RsfS, the bacterial ribosomal silencing factor, poses a problem of mixed chemistry. At this site, aromatic and aliphatic side chains from helices and strands lie among charged residues, so a binder has to cover greasy surface without leaving polar groups stranded. The binder here is a nanobody, numbered sequentially like the target, not by an antibody scheme. All structures and binding outcomes are computed predictions, not measurements.

Target sequence: MIAEKPLAEQDEKKIFLIKDLLEDKKAENIVILDLREISSVTDTMVVASGHSDRHVQAVSEFLLQEMKKHGFYPLGSEGLQGGRWALLDYGEIVVHVFYDEVRQHYDLEGVWRDAPVIFDGRGTENNYSVTE

Starting nanobody: QVQLVESGGGLVQPRGSLRLSCAASGFTSSIRLESWYRQAPGKEREMVSTIMVGYGGTNYSDSVKGRFTISRDNAKNTVYLHMNSLKPEDTAVYYCNAFTLSGEPWGQGTQVTVSS

Modelled complex:
């Protein structure tokens, strides 16, 4: 068993880029989860919401396009046109953008309860601190 | 399209146990999560439990935590709801629901009745 390791520097840069792009398009309730001890298929899950299906479409298409400009190509992308649950799979990082009604309806916050949190931008809680 | 069929409902004594099944068919590779909901007479449909396909994350409503367990048999495309320590308040029609790429289908429901 390999001892616990920090994220690779390249992975951190990609995660920060994704977070910044989501914030640029005003995605809401951004959460970043460490899956390295939970999943054998991906290391990091990024979760965000849009306030409408059109907002989800815009956020996810923007993310896809800007990531390509930085040389990052997804292994797959699904659900962008539907705008209810967009998935962008970058291999070690998987991004989910939900219409917030879908996220709430299925109580999806509870589903990731067991994953360690790298960043939590939800609600009135102050979970993001660049300076700290 | 995805179709869902529930089974396993019935009449059970308080503190009894029951296992519900939800068998999926059709384009099942499109399923991203599956949920159990329930609706008692005169009440709104409420979420009972959810399971994500993939890493297997689960969630439960507060009213069933510690008593119900959701699980998925990927080979059979079947989700189970293991219901223990049943109470009269658990009496309802239980529905299976899925989020898929092409829609959010519902099953027909299966009746669970917990009688004293």
């Amino acid at each position: 068993m390999i001892a616990e390791k920090p994220l690779a520097e390249q992975d951190e840069k990609k995660i920060f880029l994704i977070k910044d792009l989501l914030e640029d398009k005003k995605a809401e309730n951004i959460v970043i989860l460490d899956l390295r001890e939970i999943s054998s298929v991906t290391d990091t899950m990024v979760v965000a919401s849009g306030h409408s299906d059109r907002h989800v479409q815009a956020v996810s298409e923007f993310l896809l396009q800007e990531m390509k400009k930085h040389g990052f190509y997804p292994l797959g992308s699904e659900g962008l046109q539907g705008g209810r649950w967009a998935l962008l799979d970058y291999g070690e990082i998987v991004v989910h953008v939900f219409y917030d009604e879908v996220r709430q309806h299925y109580d999806l916050e509870g589903v990731w309860r067991d994953a360690p949190v790298i960043f939590d931008g939800r609600g009135t809680e102050n979970n993001y601190s660049v300076t700290e | 399209q995805v179709q869902l069929v529930e089974s396993g409902g019935g009449l059970v004594q308080p503190r009894g146990s029951l296992r519900l099944s939800c068998a999926a068919s059709g384009f099942t590779s499109s399923i991203r999560l599956e949920s159990w909901y329930r609706q008692a007479p005169g009440k709104e449909r409420e979420m009972v439990s959810t399971i994500m396909v993939g890493y297997g994350g689960t969630n439960y409503s507060d009213s069933v935590k510690g008593r119900f367990t959701i699980s998925r048999d990927n080979a059979k495309n079947t989700v189970y709801l293991h219901m223990n320590s049943l109470k009269p308040e658990d009496t309802a029609v239980y529905y299976c629901n899925a989020f898929t790429l092409s829609g959010e289908p519902w099953g027909q429901g299966t009746q669970v009745t917990v009688s004293s």

Each trial mutates the template, meaning the best design so far.

## Trial 1: N97D and E104R

After N97D and E104R in CDR3, predicted affinity is far lower. In the template, both residues hydrogen-bond to target Y106, and E104 forms a salt bridge with target R84. The variant cannot be placed reliably. Arginine facing arginine is a plausible cause, though the mutations are not separated.

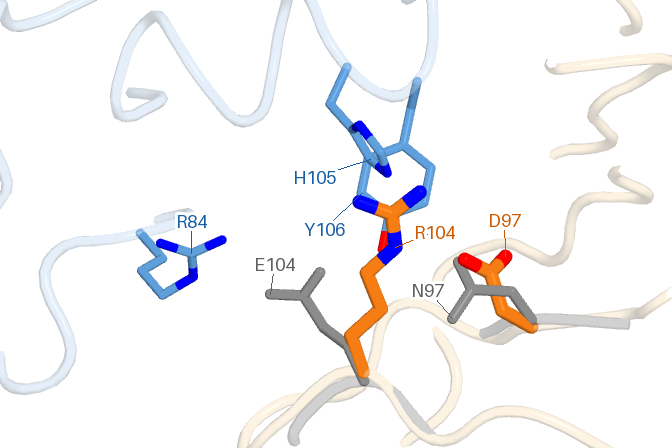
E104R and N97D laid onto the template's pose near target R84, H105 and Y106, with old side chains gray, new ones orange and target residues blue. Dashes in these pictures mark polar contacts in a single prediction; the discussion ignores those that don't recur across predictions.

## Trial 2: S35Y and F99T

Modelled binding after S35Y and F99T is worse than the template's. In CDR1, Y35 gains packing and a backbone hydrogen bond with target Y106. In CDR3, however, the small T99 loses phenylalanine's reach to target R84 and V102. Binder R32 also lets go of target E78 and W85, which binder S29 and I31 pick up.

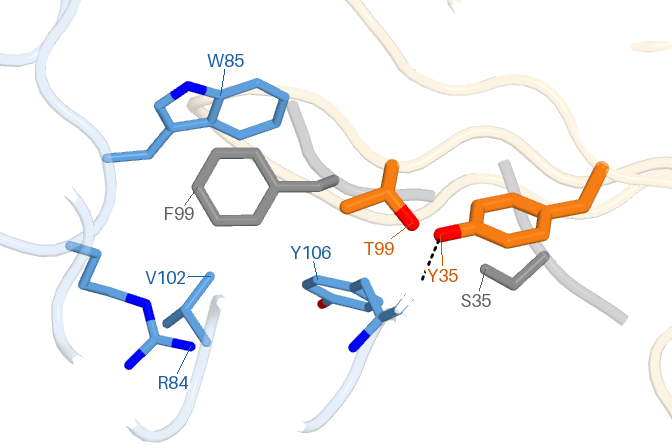
F99T and S35Y with target R84, W85, V102 and Y106.

## Trial 3: T50G and E104P

The T50G and E104P pair seems to hurt predicted binding badly, leaving no dependable pose. T50 in CDR2 only grazes the target, while proline cannot reproduce the bonds from E104 to target R84 and Y106. Either substitution could also disturb the backbone.

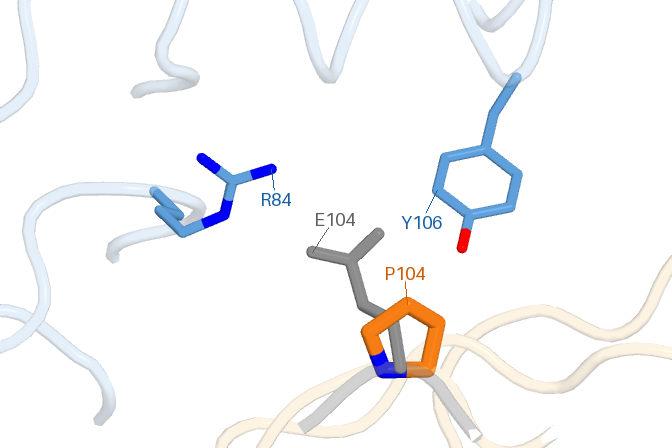
E104P with target R84 and Y106.

## Trial 4: S30T and R32L

After S30T and R32L in CDR1, computed affinity is higher, and both enter the template. R32 gives up a salt bridge to target E78 and a hydrogen bond to the W85 backbone, while leucine lies against target W85 and F98. T30 hydrogen-bonds to E78, where serine had no steady contact. The pair appears to divide the polar and nonpolar work between them.

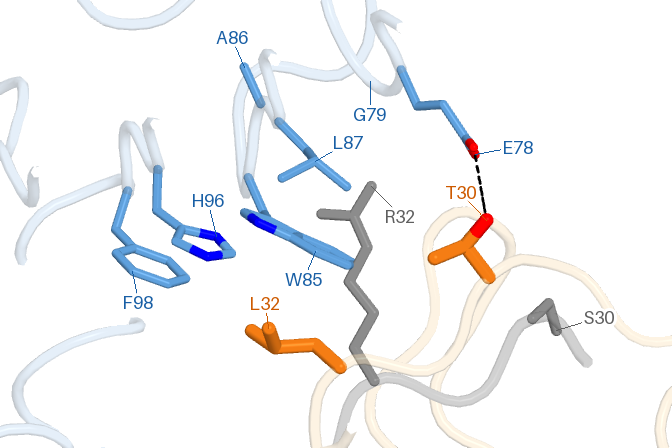
R32L and S30T with target E78, W85, F98 and their neighbours.

## Trial 5: L32Y and F99Y

Predicted binding after L32Y and F99Y is far worse than the template's. Both original side chains touch target W85, with L32 also meeting target F98, and F99 meeting target V102 and Y106. No trustworthy pose emerges; perhaps this nonpolar patch cannot accommodate the added bulk and hydroxyls.

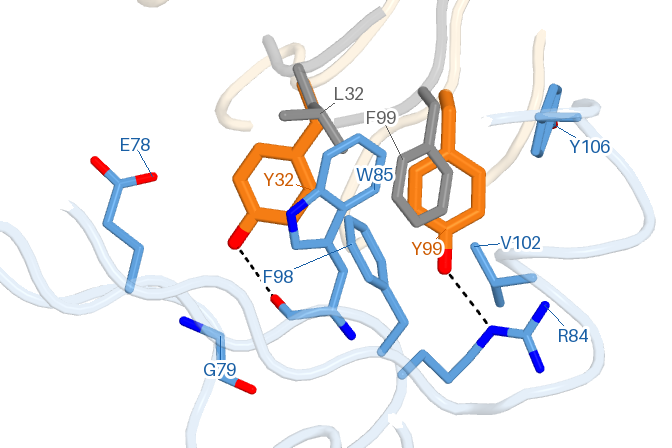
F99Y and L32Y with target residues including W85, F98, V102 and Y106.

## Trial 6: G54V

The G54V mutation in CDR2 seems to hurt modelled binding. Valine reaches target V41, where glycine had no steady partner. But neighbouring binder Y55 leaves target V111 and W112 for T42 and V94, and that loss of cover may outweigh the gains.

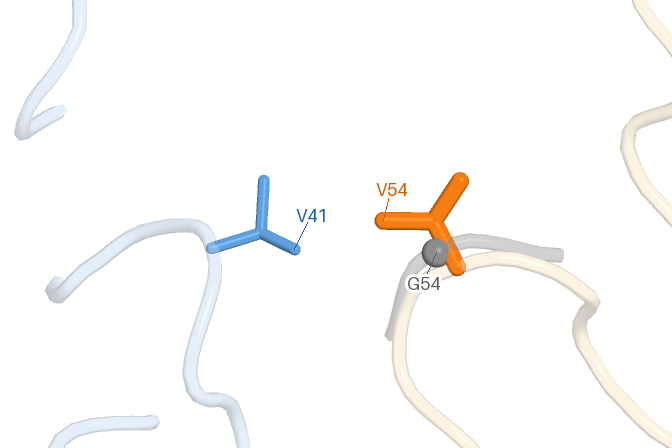
G54V with target V41.

## Trial 7: N59T and E104Y

After N59T and E104Y, expected affinity is much lower. T59 in CDR2 keeps the hydrogen bond to target D107 but loses contact with G110. Y104 hydrogen-bonds to target R84, without the former salt bridge or the bond to Y106. Each replacement of E104 so far fares badly, suggesting that its carboxylate matters, although each comes with another mutation.

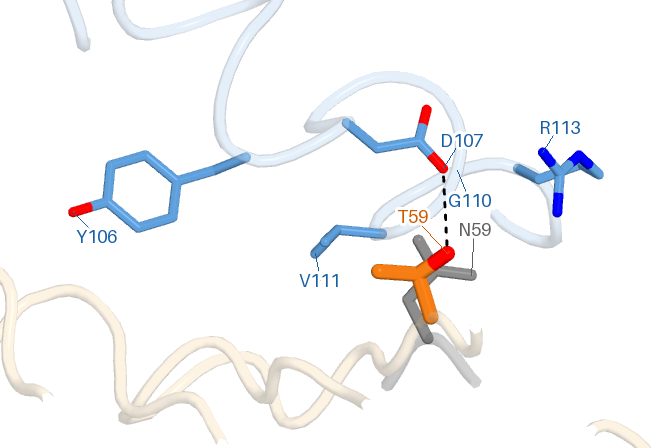
N59T with target Y106, D107, G110, V111 and R113.

## Trial 8: G54V and G57L

Computed binding after G54V and G57L is better than the template's, and both are carried forward. V54 again meets target V41, and binder Y55 again leaves V111 and W112, this time hydrogen-bonding to target H96. Now L57 covers the vacated pair, where glycine only brushed V111. Since G54V alone is unfavorable, leucine makes the difference, probably by keeping this hydrophobic patch buried.

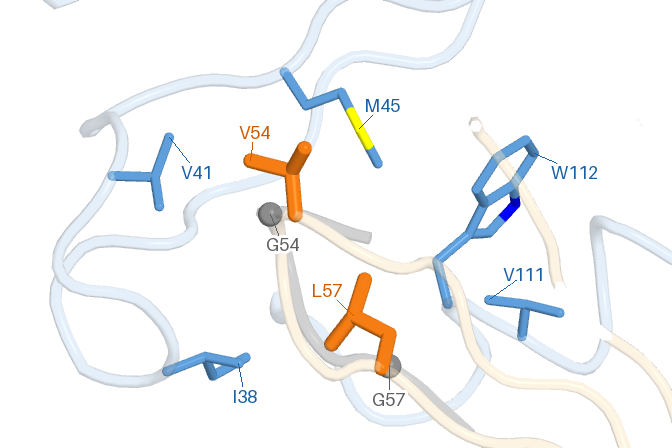
G57L and G54V with target I38, V41, M45, V111 and W112.

## Trial 9: T30R and Y55S

Together, T30R and Y55S seem to hurt predicted binding severely, and the variant's placement is uncertain. In the template, T30 bonds to target E78, while Y55 nestles among target L35, V41, T42, M45 and H96. Serine is presumably too small for that space, though the long arginine may also contribute.

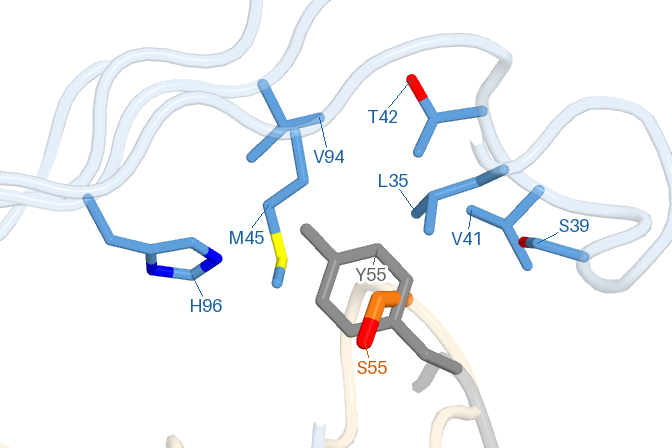
Y55S with target residues including L35, V41, T42, M45 and H96.

## Trial 10: S35V

After S35V, modelled affinity is higher, and valine joins the template. Serine scarcely reaches target Y106, whereas valine rests against it. A compact nonpolar group likely suits the aromatic ring better than a hydroxyl does.

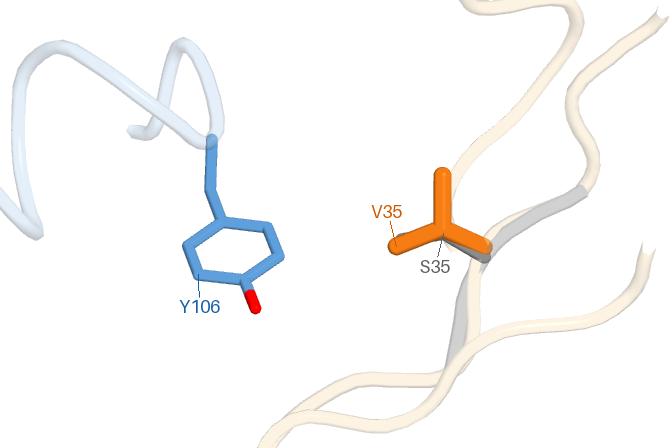
S35V with target Y106.

## Trial 11: T30S and M52T

Expected binding after T30S and M52T falls far below the template's, with no convincing pose. T30 loses a methyl group beside target W85, and threonine at CDR2 position 52 probably lacks methionine's reach to target V111 and W112.

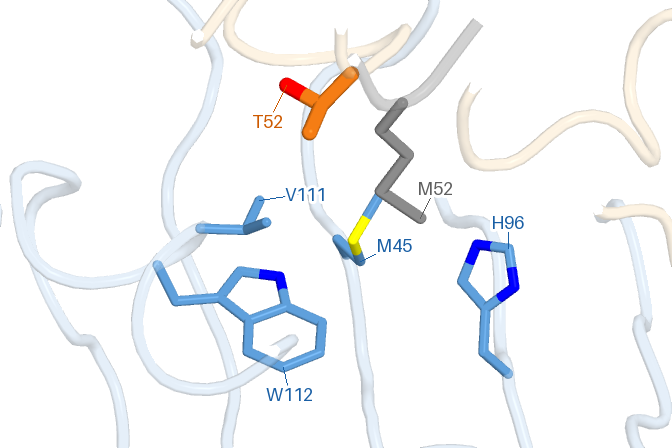
M52T with target M45, H96, V111 and W112.

## Trial 12: T30S

T30S alone seems to do essentially nothing to predicted binding, and the template keeps threonine. Serine loses the hydrogen bond to target E78 and most of the contact with W85, so these look dispensable. That points to M52T as the main liability in the previous trial.

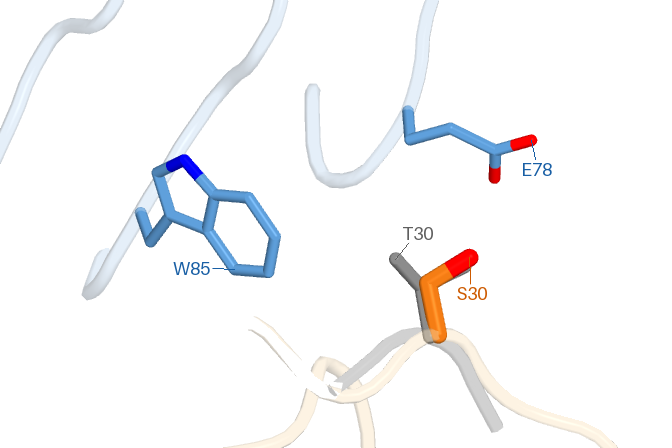
T30S with target E78 and W85.

## Trial 13: T58V

After T58V in CDR2, computed affinity is about the same, and the template stands. Both similarly shaped side chains only skim target G110 and V111, so the hydroxyl apparently matters little.

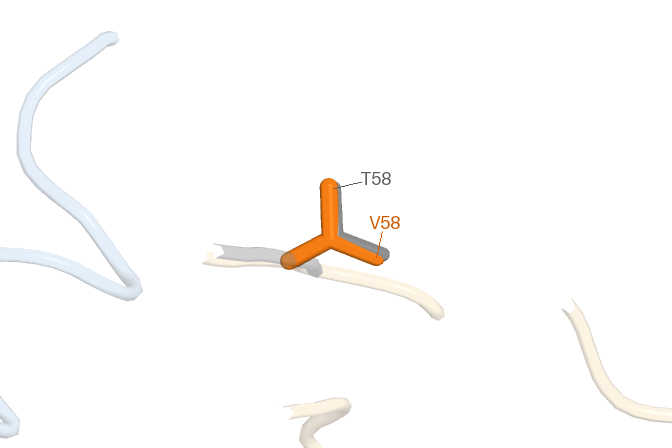
T58V, with no target residue close enough to draw.

## Trial 14: M52F and F99M

Modelled binding after M52F and F99M is worse than the template's. F52 retains target V111 and W112 and adds M45 and H96, while M99 keeps phenylalanine's partners, target W85, V102 and Y106. The contacts do not explain the decline.

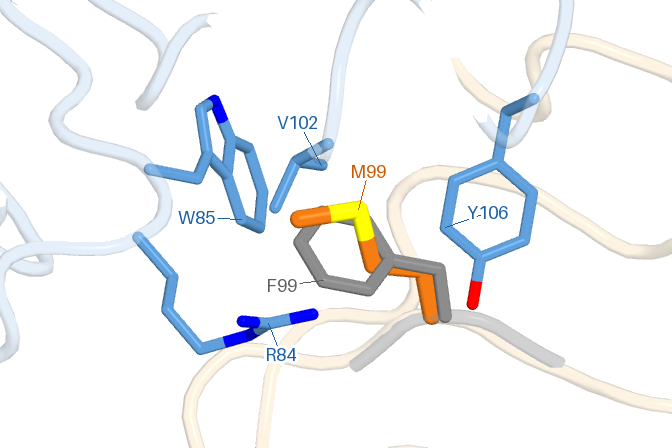
F99M with target R84, W85, V102 and Y106.

## Trial 15: L32I and F99V

The L32I and F99V pair seems to hurt predicted binding greatly. I32 loses target F98, V99 loses target V102, and binder T30 and Y55 shed contacts too. These beta-branched side chains probably fill the space around target W85 less well.

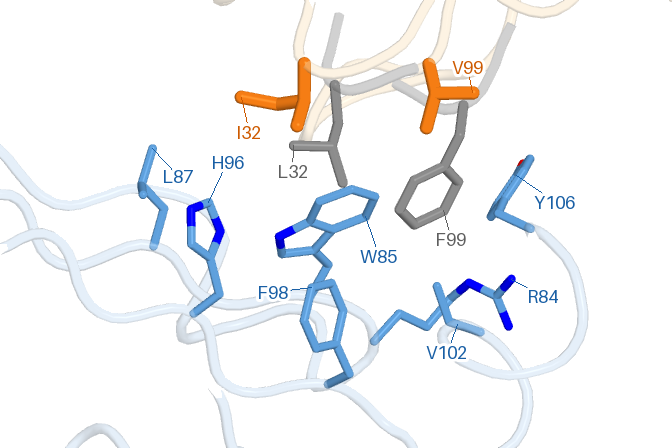
F99V and L32I with target residues including W85, F98, V102 and Y106.

## What the target wants

The best design comes from trial 10. It carries S30T, R32L, S35V, G54V and G57L, and is predicted to bind far better than the starting nanobody.

Final sequence: QVQLVESGGGLVQPRGSLRLSCAASGFTSTILLEVWYRQAPGKEREMVSTIMVVYGLTNYSDSVKGRFTISRDNAKNTVYLHMNSLKPEDTAVYYCNAFTLSGEPWGQGTQVTVSS

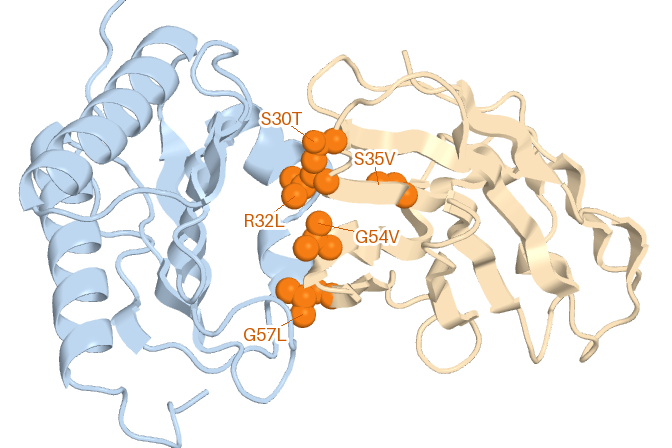
The final complex, with the target pale blue, the binder pale orange and side chains that differ from the start as orange spheres.

The predictions favor well-fitted hydrophobic cover: binder L32 and F99 around target W85, a compact V35 against target Y106, and the longer M52 and L57 over target V111 and W112. Binder V54 is favored with L57, but not alone. The favored polar anchors are binder Y55, whose ring lies among nonpolar side chains while it bonds to target H96, and E104, which links target R84 and Y106. Binder positions 30 and 58 tolerate conservative swaps.

The predictions argue against removing the acid at binder position 104, shrinking 52 or 55, or replacing L32 or F99, even with close relatives, though these warnings rest on paired mutations. Extra contacts alone are not enough, particularly when gaining them uncovers hydrophobic surface nearby.